The target was the molybdopterin synthase sulfur carrier subunit from Streptosporangium longisporum.

Target sequence: MARPVTLVTFVLPVALRHWAGESTEIRVFAVADREGGQPTLGSALDTLRRVHPSLEQRLRDDYGGIRRHITMFVCGENALHLGGLDCALPPAAEIFVLPALSRRQETTG

Starting antibody Fv, numbered sequentially along each chain: VH: EVQLVESGGGLVQPGGSLRLSCATSGFTTKFGLMSWVRQAPGKGLVWIGEVFLPEGFTNYTPSLKDQFTISRDNAKNTLYLQMNSLRAEDTAVYYCTRFTFKLSPSSIDEYFYWGQGTLVTVSS VL: DIQMTQSPSSLSASVGDRVTITCRASQDIDNYLNWYQQKPGKAPKLLIYYADNLDSGVPSRFSGSGSGTDFTFTISSLQPEDIATYYCQQILDPPRTFGQGTKLEIK

Backbone model:
């Protein structure tokens, strides 16, 4: 049995288009981790790393986490509120990448 | 048209408090990042802090965070800067700014806006 | 915090000259840098965003370049109306610091 696959679209802001040949979007196949599962934001980013490594390096750090200044919206919601890298991707999902938006600081202050 | 209009500036004594307002109009998305920036007479621009829309998370210049509080009233489309324990060095023009974006199918457009500024003078 | 070092602090040039202003970031900020023009008594006006993208309506004599830590702002042929103070700002991480500014004057 094959793992589910969907074609998803990374919609790119001006800041990142230089790393995508000036394209406004990059389409990749996102592969589910298991039979009967759903592709995730992490799996889409893993595919992006293989086919557009310079772009993906602007999105995730060396530890595989989404960089502090990057926010991703899936289905009109901040992906951090949908499980972050484990956020499930519906068929033909658009992933809007928003730069210059940092994560909140720690509150221990 | 998008507009940012600061108000609430004026003369205040050292040790006093003041609340600045930034009225916003004309923007079509709820997402964005609003900021306060100040400029002392004859000096450069200093970033004070920001608030994310719609979540309301804030960041501040560390040295200013105990003195200034940024808040907003979404129903009135207004950003506030609460300033406490004011000193002569806080005399400046205070600007409201907004970074915003517009999401369309397969497109992101990004915009950076500035208000006109409001003057705060702290003197005895 | 990311420090932005802008140079020169002031500059005098003739109409028609090529003018160059630089900003250096204390850390890698990729292309997350804006350039602003500020005339006396006015709010800053955005000229260039993300290092090299002209804002709408900005004359083509203005340009930006660089990435990482070293950035350059250029006016290809100085016009009288370009007298202003110019600022860079890193927009990668808060605090989103500005350079100290460059005051540009006509000889």
């Amino acid at each position: 049995m094959a793992r589910p696959v969907t074609l998803v679209t990374f919609v790119l802001p001006v800041a990142l288009r230089h790393w995508a040949g000036e394209s406004t979007e990059i389409r990749v196949f996102a592969v589910a981790d298991r039979e009967g599962g759903q592709p995730t934001l992490g799996s889409a980013l893993d595919t992006l790393r293989r086919v557009h490594p310079s772009l993906e390096q602007r999105l995730r750090d060396d530890y595989g986490g989404i960089r502090r200044h990057i926010t991703m919206f899936v289905c009109g919601e901040n992906a951090l509120h949908l499980g972050g890298l484990d956020c499930a991707l519906p068929p033909a999902a658009e992933i809007f990448v928003l730069p210059a938006l940092s994560r909140r600081q720690e509150t221990t202050g | 048209e998008v507009q940012l209009v600061e108000s609430g500036g004026g003369l205040v004594q050292p040790g006093g408090s003041l609340r600045l307002s930034c009225a916003t109009s004309g923007f079509t998305t709820k997402f964005g990042l609003m900021s306060w920036v100040r400029q002392a007479p004859g000096k450069g621009l200093v970033w004070i802090g920001e608030v994310f829309l719609p979540e309301g998370f804030t960041n501040y210049t560390p040295s200013l965070k105990d003195q200034f509080t940024i808040s907003r009233d979404n129903a009135k489309n207004t950003l506030y800067l609460q300033m406490n324990s004011l000193r002569a060095e806080d005399t400046a023009v205070y600007y409201c700014t907004r970074f915003t974006f517009k999401l369309s199918p397969s497109s992101i457009d990004e915009y950076f806006y500035w208000g006109q500024g409001t003057l705060v003078t702290v003197s005895s | 915090d990311i420090q932005m070092t802008q140079s020169p602090s002031s500059l005098s040039a003739s109409v028609g000259d090529r003018v160059t202003i630089t900003c250096r970031a204390s850390q890698d900020i990729d292309n997350y840098l804006n350039w602003y023009q500020q005339k006396p008594g006015k709010a800053p006006k955005l000229l260039i965003y993300y290092a090299d993208n002209l804002d709408s309506g900005v004359p083509s004599r203005f340009s930006g370049s660089g990435s990482g830590t070293d950035f350059t702002f250029t006016i290809s042929s100085l016009q009288p109306e370009d007298i202003a103070t110019y600022y860079c700002q890193q927009i990668l991480d808060p605090p989103r610091t500005f350079g100290q500014g460059t005051k540009l004057e006509i000889k």

Every structure and outcome below reflects how a computer model saw the interface, and none was measured in a lab.

## Trial 1: heavy-chain I108W

Heavy-chain I108, in CDR-H3, lay against target V11, P13, F96 and L98, and its backbone hydrogen-bonded to target R17. With tryptophan there, computed binding went down sharply, and the starting design remained the parent. The mutant could not be placed on the target with confidence, so its contacts were unknown. The indole ring was probably too bulky for a hydrophobic patch that fitted isoleucine.

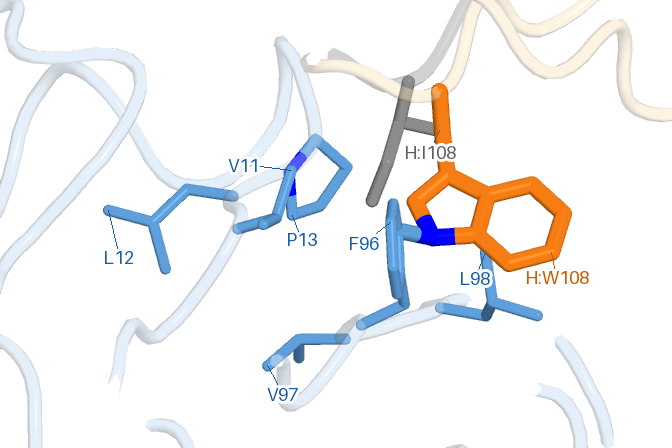
Heavy-chain I108W near target V11, P13, F96 and L98, with the old side chain gray, the new one orange and target residues blue. Throughout, dashed lines are the polar contacts of just the one model drawn; the discussion ignores those that don't recur across predictions.

## Trial 2: light-chain N31T

In CDR-L1, light-chain N31 made a hydrogen bond to the backbone of target A15. Computed binding stayed about level with threonine, and the parent was kept. T31 only grazed A15, and heavy-chain I108 lost its bond to target R17, while heavy-chain F101 and L103 reached target F73. Either the asparagine's bond contributed little or the gains elsewhere offset it.

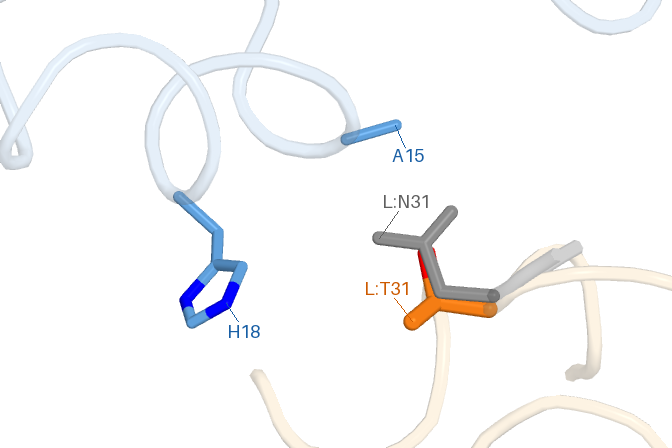
Light-chain N31T beside target A15 and H18.

## Trial 3: heavy-chain K102I/D109E

Neither heavy-chain K102 nor D109, both in CDR-H3, had a steady contact with the target. Computed binding went up, and the double mutant became the parent. The new residues also stayed off the target, although heavy-chain I108 added target L12 and heavy-chain F57 left target R104. The contacts did not explain the gain well. A change in the loop's shape or charge was possible, and neither mutation could be credited alone.

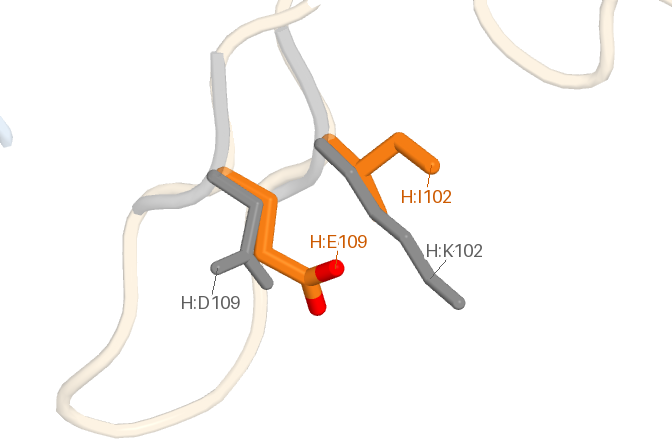
Heavy-chain K102I/D109E, with no target residue close enough to be drawn.

## Trial 4: heavy-chain S106A

Heavy-chain S106 hydrogen-bonded to target E25 and E94 through its hydroxyl, and to E94 through its backbone as well. Alanine made no real difference to computed binding and was not adopted. Only the backbone bond survived. The hydroxyl's bonds were apparently worth little, as is common where water can satisfy the same groups.

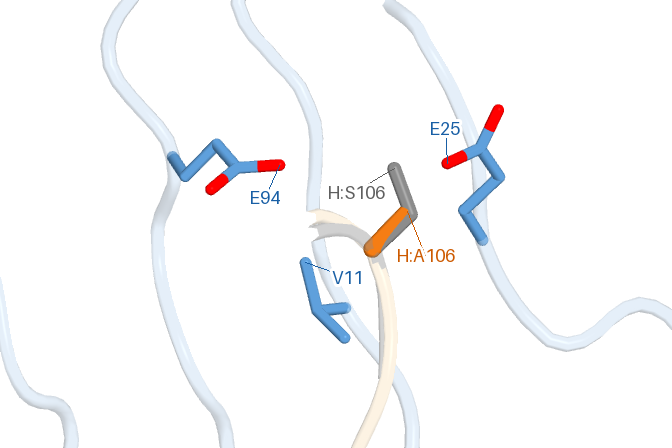
Heavy-chain S106A with target V11, E25 and E94.

## Trial 5: heavy-chain F99L/light-chain Y50S

Heavy-chain F99, in CDR-H3, just brushed target P99 and A100, while light-chain Y50, in CDR-L2, rested on target V14 and A15. Computed binding hardly moved, so the parent stood. Heavy-chain L99 had no steady contact, light-chain S50 kept only A15, and light-chain R96 gained a hydrogen bond to the backbone of target A100. Neither aromatic ring seemed essential, though opposing effects could have cancelled.

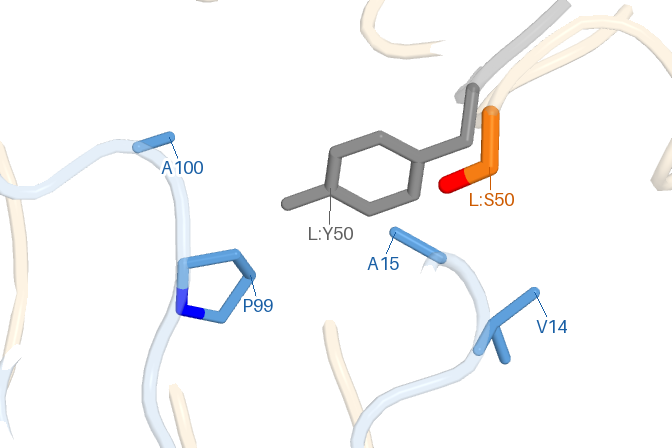
Light-chain Y50S, with target V14, A15, P99 and A100 drawn.

## Trial 6: light-chain L92K

Light-chain L92, in CDR-L3, leaned against target H69. Lysine sent computed binding down and was discarded. K92 still touched H69, but light-chain Y32 lost target A100, heavy-chain F101 traded target P99 for F73, and heavy-chain I108 lost target L12. A positive charge may have been unwelcome beside target H69 and its neighbor R68, or the flexible lysine may have supported the surrounding packing less well than leucine.

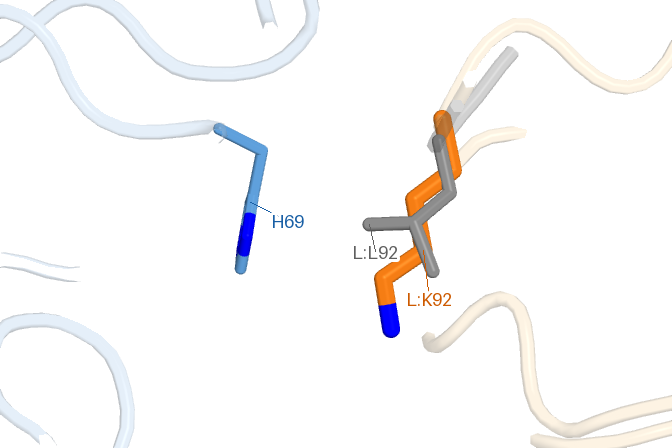
Light-chain L92K next to target H69.

## Trial 7: heavy-chain F99W

The phenylalanine at heavy-chain 99 had only glancing contact with target P99 and A100. With tryptophan, computed binding went up, and this design took over as the parent. W99 settled against A100, and heavy-chain N59 formed hydrogen bonds to the backbone of target S102 and R104. A few contacts dropped away, including that of light-chain Y32 with target H69. The larger ring probably closed a gap that phenylalanine had left beside this target loop.

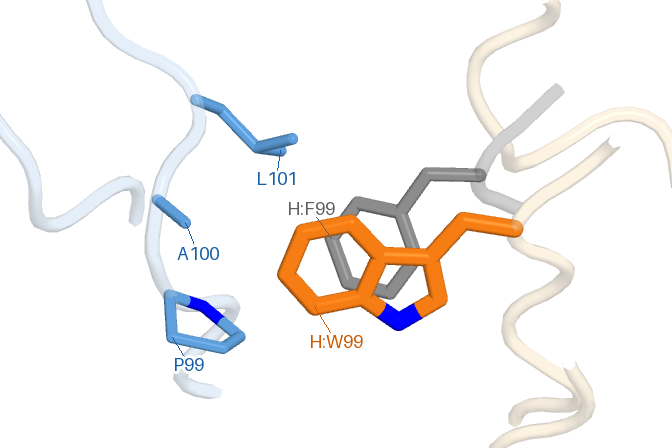
Heavy-chain F99W facing target P99, A100 and L101.

## Trial 8: heavy-chain P105L

Heavy-chain P105, in CDR-H3, made only faint contact with target E94. Computed binding was essentially unchanged by leucine, which was not carried forward. L105 touched E94 just as lightly, and no other contacts shifted. The loop apparently did not need proline's rigidity, and a nonpolar side chain had little to offer a glutamate.

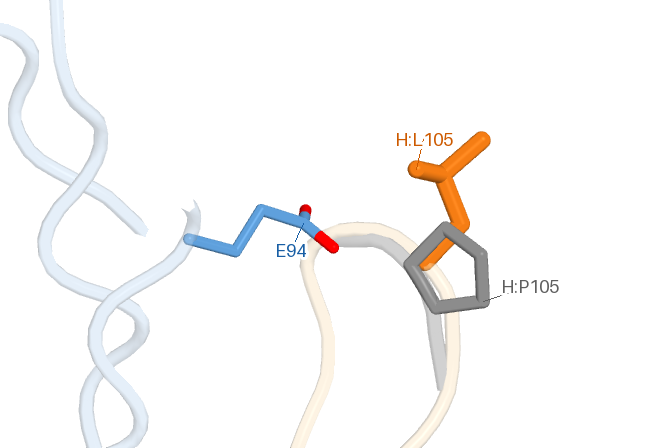
Heavy-chain P105L near target E94.

## Trial 9: heavy-chain E110T

The side chain of heavy-chain E110, in CDR-H3, hydrogen-bonded to the backbone of target V14. Computed binding went down steeply with threonine, and the parent was retained. T110 had no steady target contact. Farther away, heavy-chain E55 lost its bond to target N78, and heavy-chain N59 lost its bonds to target S102 and R104. Glutamate's length and carboxylate probably suited the backbone NH at the start of the target helix, where a negative charge is generally favorable. Threonine offered neither the reach nor the charge.

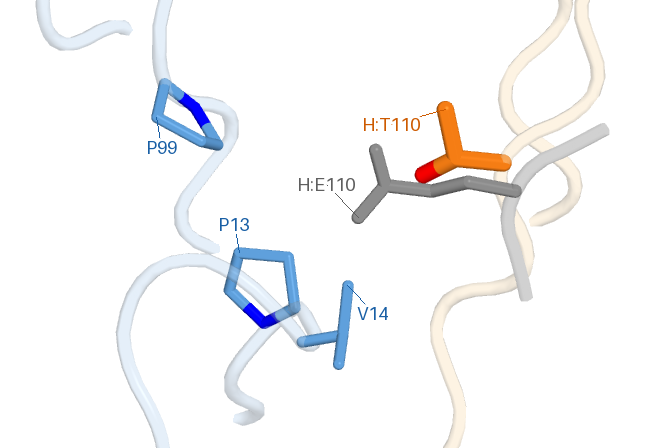
Heavy-chain E110T with target P13, V14 and P99.

## Trial 10: heavy-chain F101L/light-chain Y49N

Heavy-chain F101, in CDR-H3, covered target L98, P99 and L101, and the light-chain framework residue Y49 sat against target V14. The pair brought computed binding down and was dropped. The new heavy-chain leucine only skimmed target L98 and L101, and light-chain N49 had no steady contact. Heavy-chain E55 and N59 also lost hydrogen bonds to the target. Reduced cover of hydrophobic surface was the likely cause, but the cost could not be divided between the mutations.

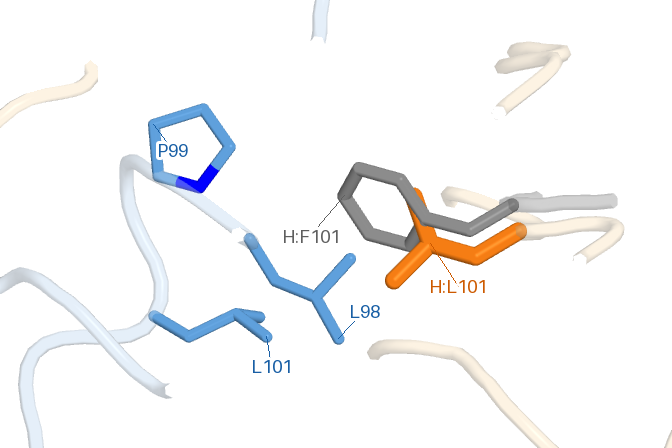
Heavy-chain F101L beside target L98, P99 and L101.

## Trial 11: heavy-chain F31Q/E110N

Heavy-chain F31, in CDR-H1, lay against target F73, and heavy-chain E110 held its bond to the target V14 backbone. Computed binding went down by a wide margin, leaving the parent in place. Q31 still contacted F73, but N110 made no steady contact, and heavy-chain I108 lost its backbone bond to target R17. Given trial 9, the shorter, uncharged residue at 110 was the likelier cause, although F31Q was never tested alone.

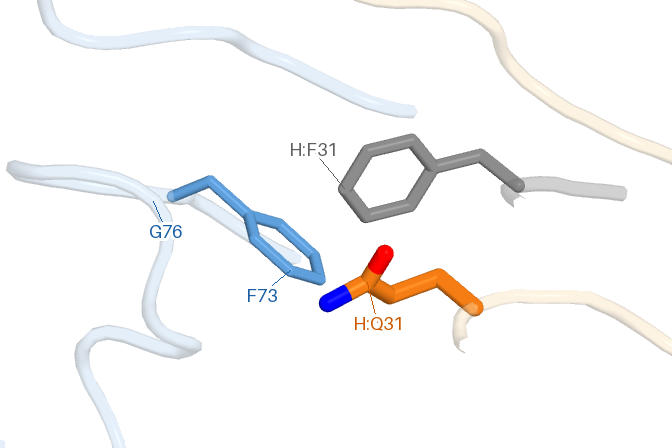
Heavy-chain F31Q near target F73 and G76.

## Trial 12: heavy-chain I108T

In this parent, heavy-chain I108 nestled among target V11, L12, P13, F96 and L98, with its backbone bonded to target R17. Threonine took computed binding far down and was rejected. T108 kept the backbone bond but none of the packing, and a new contact between heavy-chain L103 and target L98 did not make up for it. Threonine is branched like isoleucine, but smaller and polar. Together with trial 1, this suggested that the patch needed a nonpolar side chain of closely matched size.

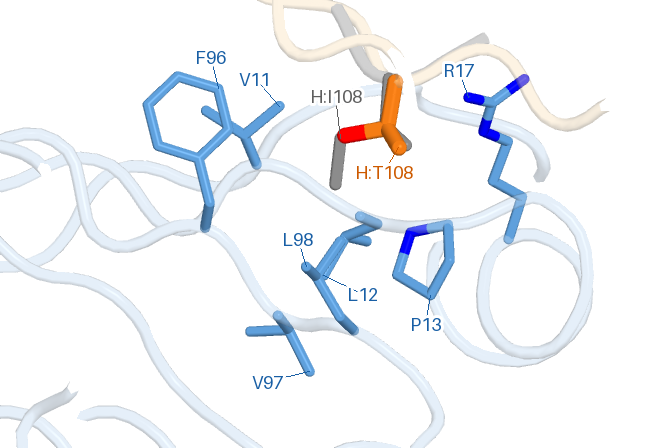
Heavy-chain I108T among target V11, L12, P13, R17, F96, V97 and L98.

## Trial 13: heavy-chain W99R

Heavy-chain W99 rested against target A100. Arginine pushed computed binding up, and the mutant became the parent. R99 hydrogen-bonded to the backbone of target P99 and A100. Heavy-chain F52 also reached target F73 and heavy-chain I108 reached target V97, while some contacts, such as heavy-chain F101 with target P99, were lost. Arginine probably spanned the same gap as tryptophan while giving the loop's backbone carbonyls the hydrogen-bond donors they could use.

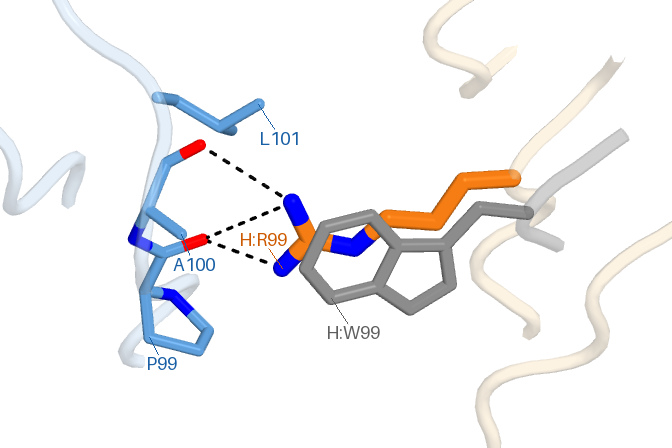
Heavy-chain W99R facing target P99, A100 and L101.

## Trial 14: heavy-chain F31Y

The ring of heavy-chain F31 was in contact with target F73. Tyrosine left computed binding about where it was, and the parent did not change. Y31 kept the F73 contact and added a hydrogen bond to the backbone of target G76. That bond may have done no more than repay the cost of taking the hydroxyl out of water.

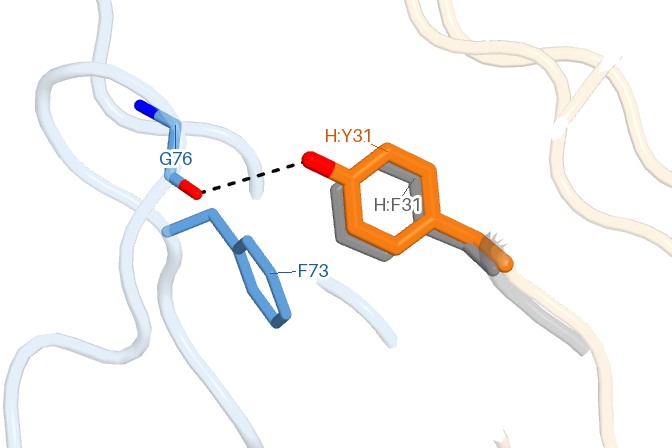
Heavy-chain F31Y with target F73 and G76.

## Trial 15: heavy-chain M34E

Heavy-chain M34, in CDR-H1, had no steady target contact. Computed binding held about even with glutamate, which was not kept. E34 made no steady contact either, consistent with a position outside the interface. This residue usually points into an antibody's core, so a charge there could carry a folding cost that this comparison would not necessarily reveal.

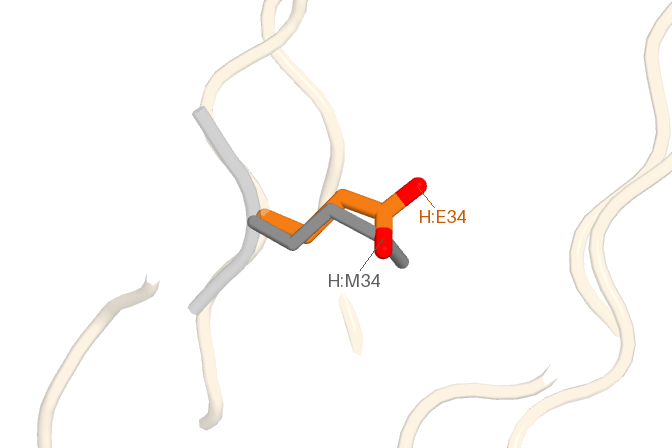
Heavy-chain M34E, with no target residue near enough to be shown.

## Trial 16: heavy-chain E110Y/light-chain P94Y

In this parent, heavy-chain E110 only lightly touched target P13, V14 and P99, and light-chain P94, in CDR-L3, lay against target S102. Computed binding went down heavily, and both mutations were set aside. Heavy-chain Y110 met P13, while light-chain Y94 contacted target S102 and R103 and bonded to the S102 backbone. However, heavy-chain R99 lost its bond to target P99, and heavy-chain F52 and F57 lost target F73 and S102, respectively. The added rings may have crowded the interface. The result fitted a need for glutamate at 110, even when its contacts looked slight, but P94Y could have shared the blame.

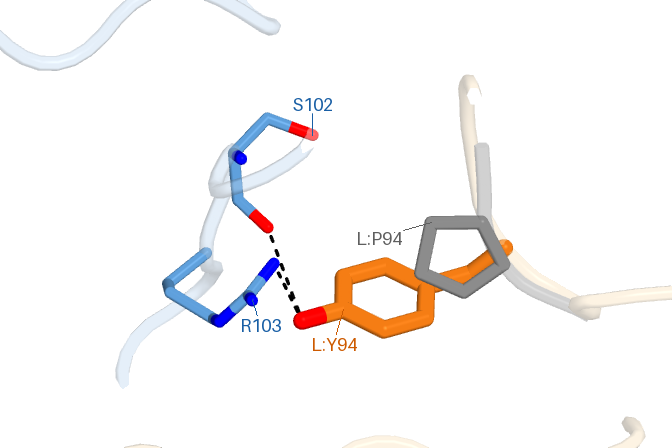
Light-chain P94Y beside target S102 and R103.

## Trial 17: heavy-chain F57L/R99Y

Heavy-chain F57, in CDR-H2, lay along target S102 and R103, and heavy-chain R99 bonded to the backbone of target P99 and A100. Down went computed binding, and the parent stayed. L57 shifted to target R103 and E106, while Y99 leaned on target L101 and made none of arginine's bonds. Losing those bonds was a plausible cause, in keeping with trial 13, though the effect of F57L was not separated.

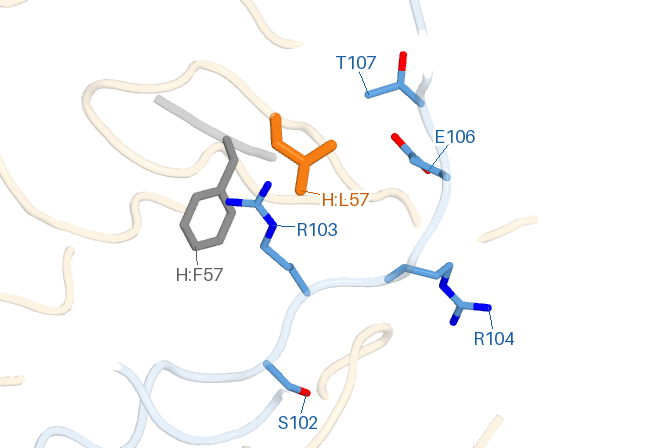
Heavy-chain F57L along target S102, R103, R104, E106 and T107.

## Trial 18: heavy-chain G32A

Heavy-chain G32, in CDR-H1, made no steady contact with the target. Alanine had no clear effect on computed binding and was not adopted. A32 likewise stayed clear of the target, and the loop seemed to accommodate the added methyl group without disturbing the interface.

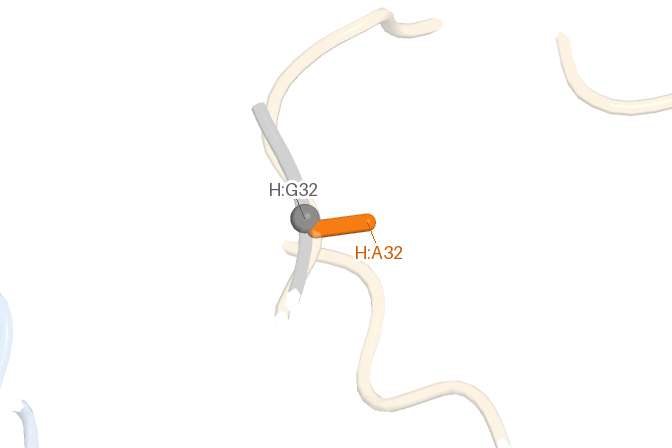
Heavy-chain G32A, with no target residue within drawing range.

## The final design

The best design came from trial 13. It carried heavy-chain F99R/K102I/D109E, with position 99 reached by way of tryptophan, and an unchanged light chain. Its computed binding was far above that of the starting design, and its interface was predicted with confidence.

Final sequence: VH: EVQLVESGGGLVQPGGSLRLSCATSGFTTKFGLMSWVRQAPGKGLVWIGEVFLPEGFTNYTPSLKDQFTISRDNAKNTLYLQMNSLRAEDTAVYYCTRRTFILSPSSIEEYFYWGQGTLVTVSS VL: DIQMTQSPSSLSASVGDRVTITCRASQDIDNYLNWYQQKPGKAPKLLIYYADNLDSGVPSRFSGSGSGTDFTFTISSLQPEDIATYYCQQILDPPRTFGQGTKLEIK

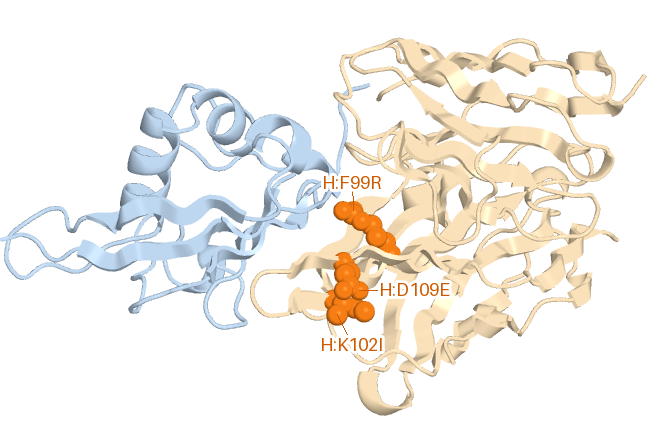
The whole final complex, with the target pale blue, the binder pale orange and the side chains that differ from the start as orange spheres.

## What the target wanted

The predictions depended most clearly on CDR-H3. They favored isoleucine at heavy-chain 108, fitted to the hydrophobic patch around target V11, P13 and F96, and glutamate at heavy-chain 110, near the backbone of target V14. At heavy-chain 99 they favored a long hydrogen-bond donor directed at the backbone of target P99 and A100, with arginine ahead of tryptophan and tryptophan ahead of phenylalanine.

Leucine was preferred to lysine at light-chain 92, against target H69. Evidence from paired mutations supported keeping the aromatic rings of heavy-chain F101 and light-chain Y49 over target L98, L101 and V14, and including heavy-chain I102 and E109 together, for reasons the contacts left open. Side-chain hydrogen bonds from heavy-chain 31 and 106 and light-chain 31 made little predicted difference.

The predictions argued against a much bulkier or a small polar residue at heavy-chain 108, against replacing the glutamate at heavy-chain 110, and against lysine beside target H69.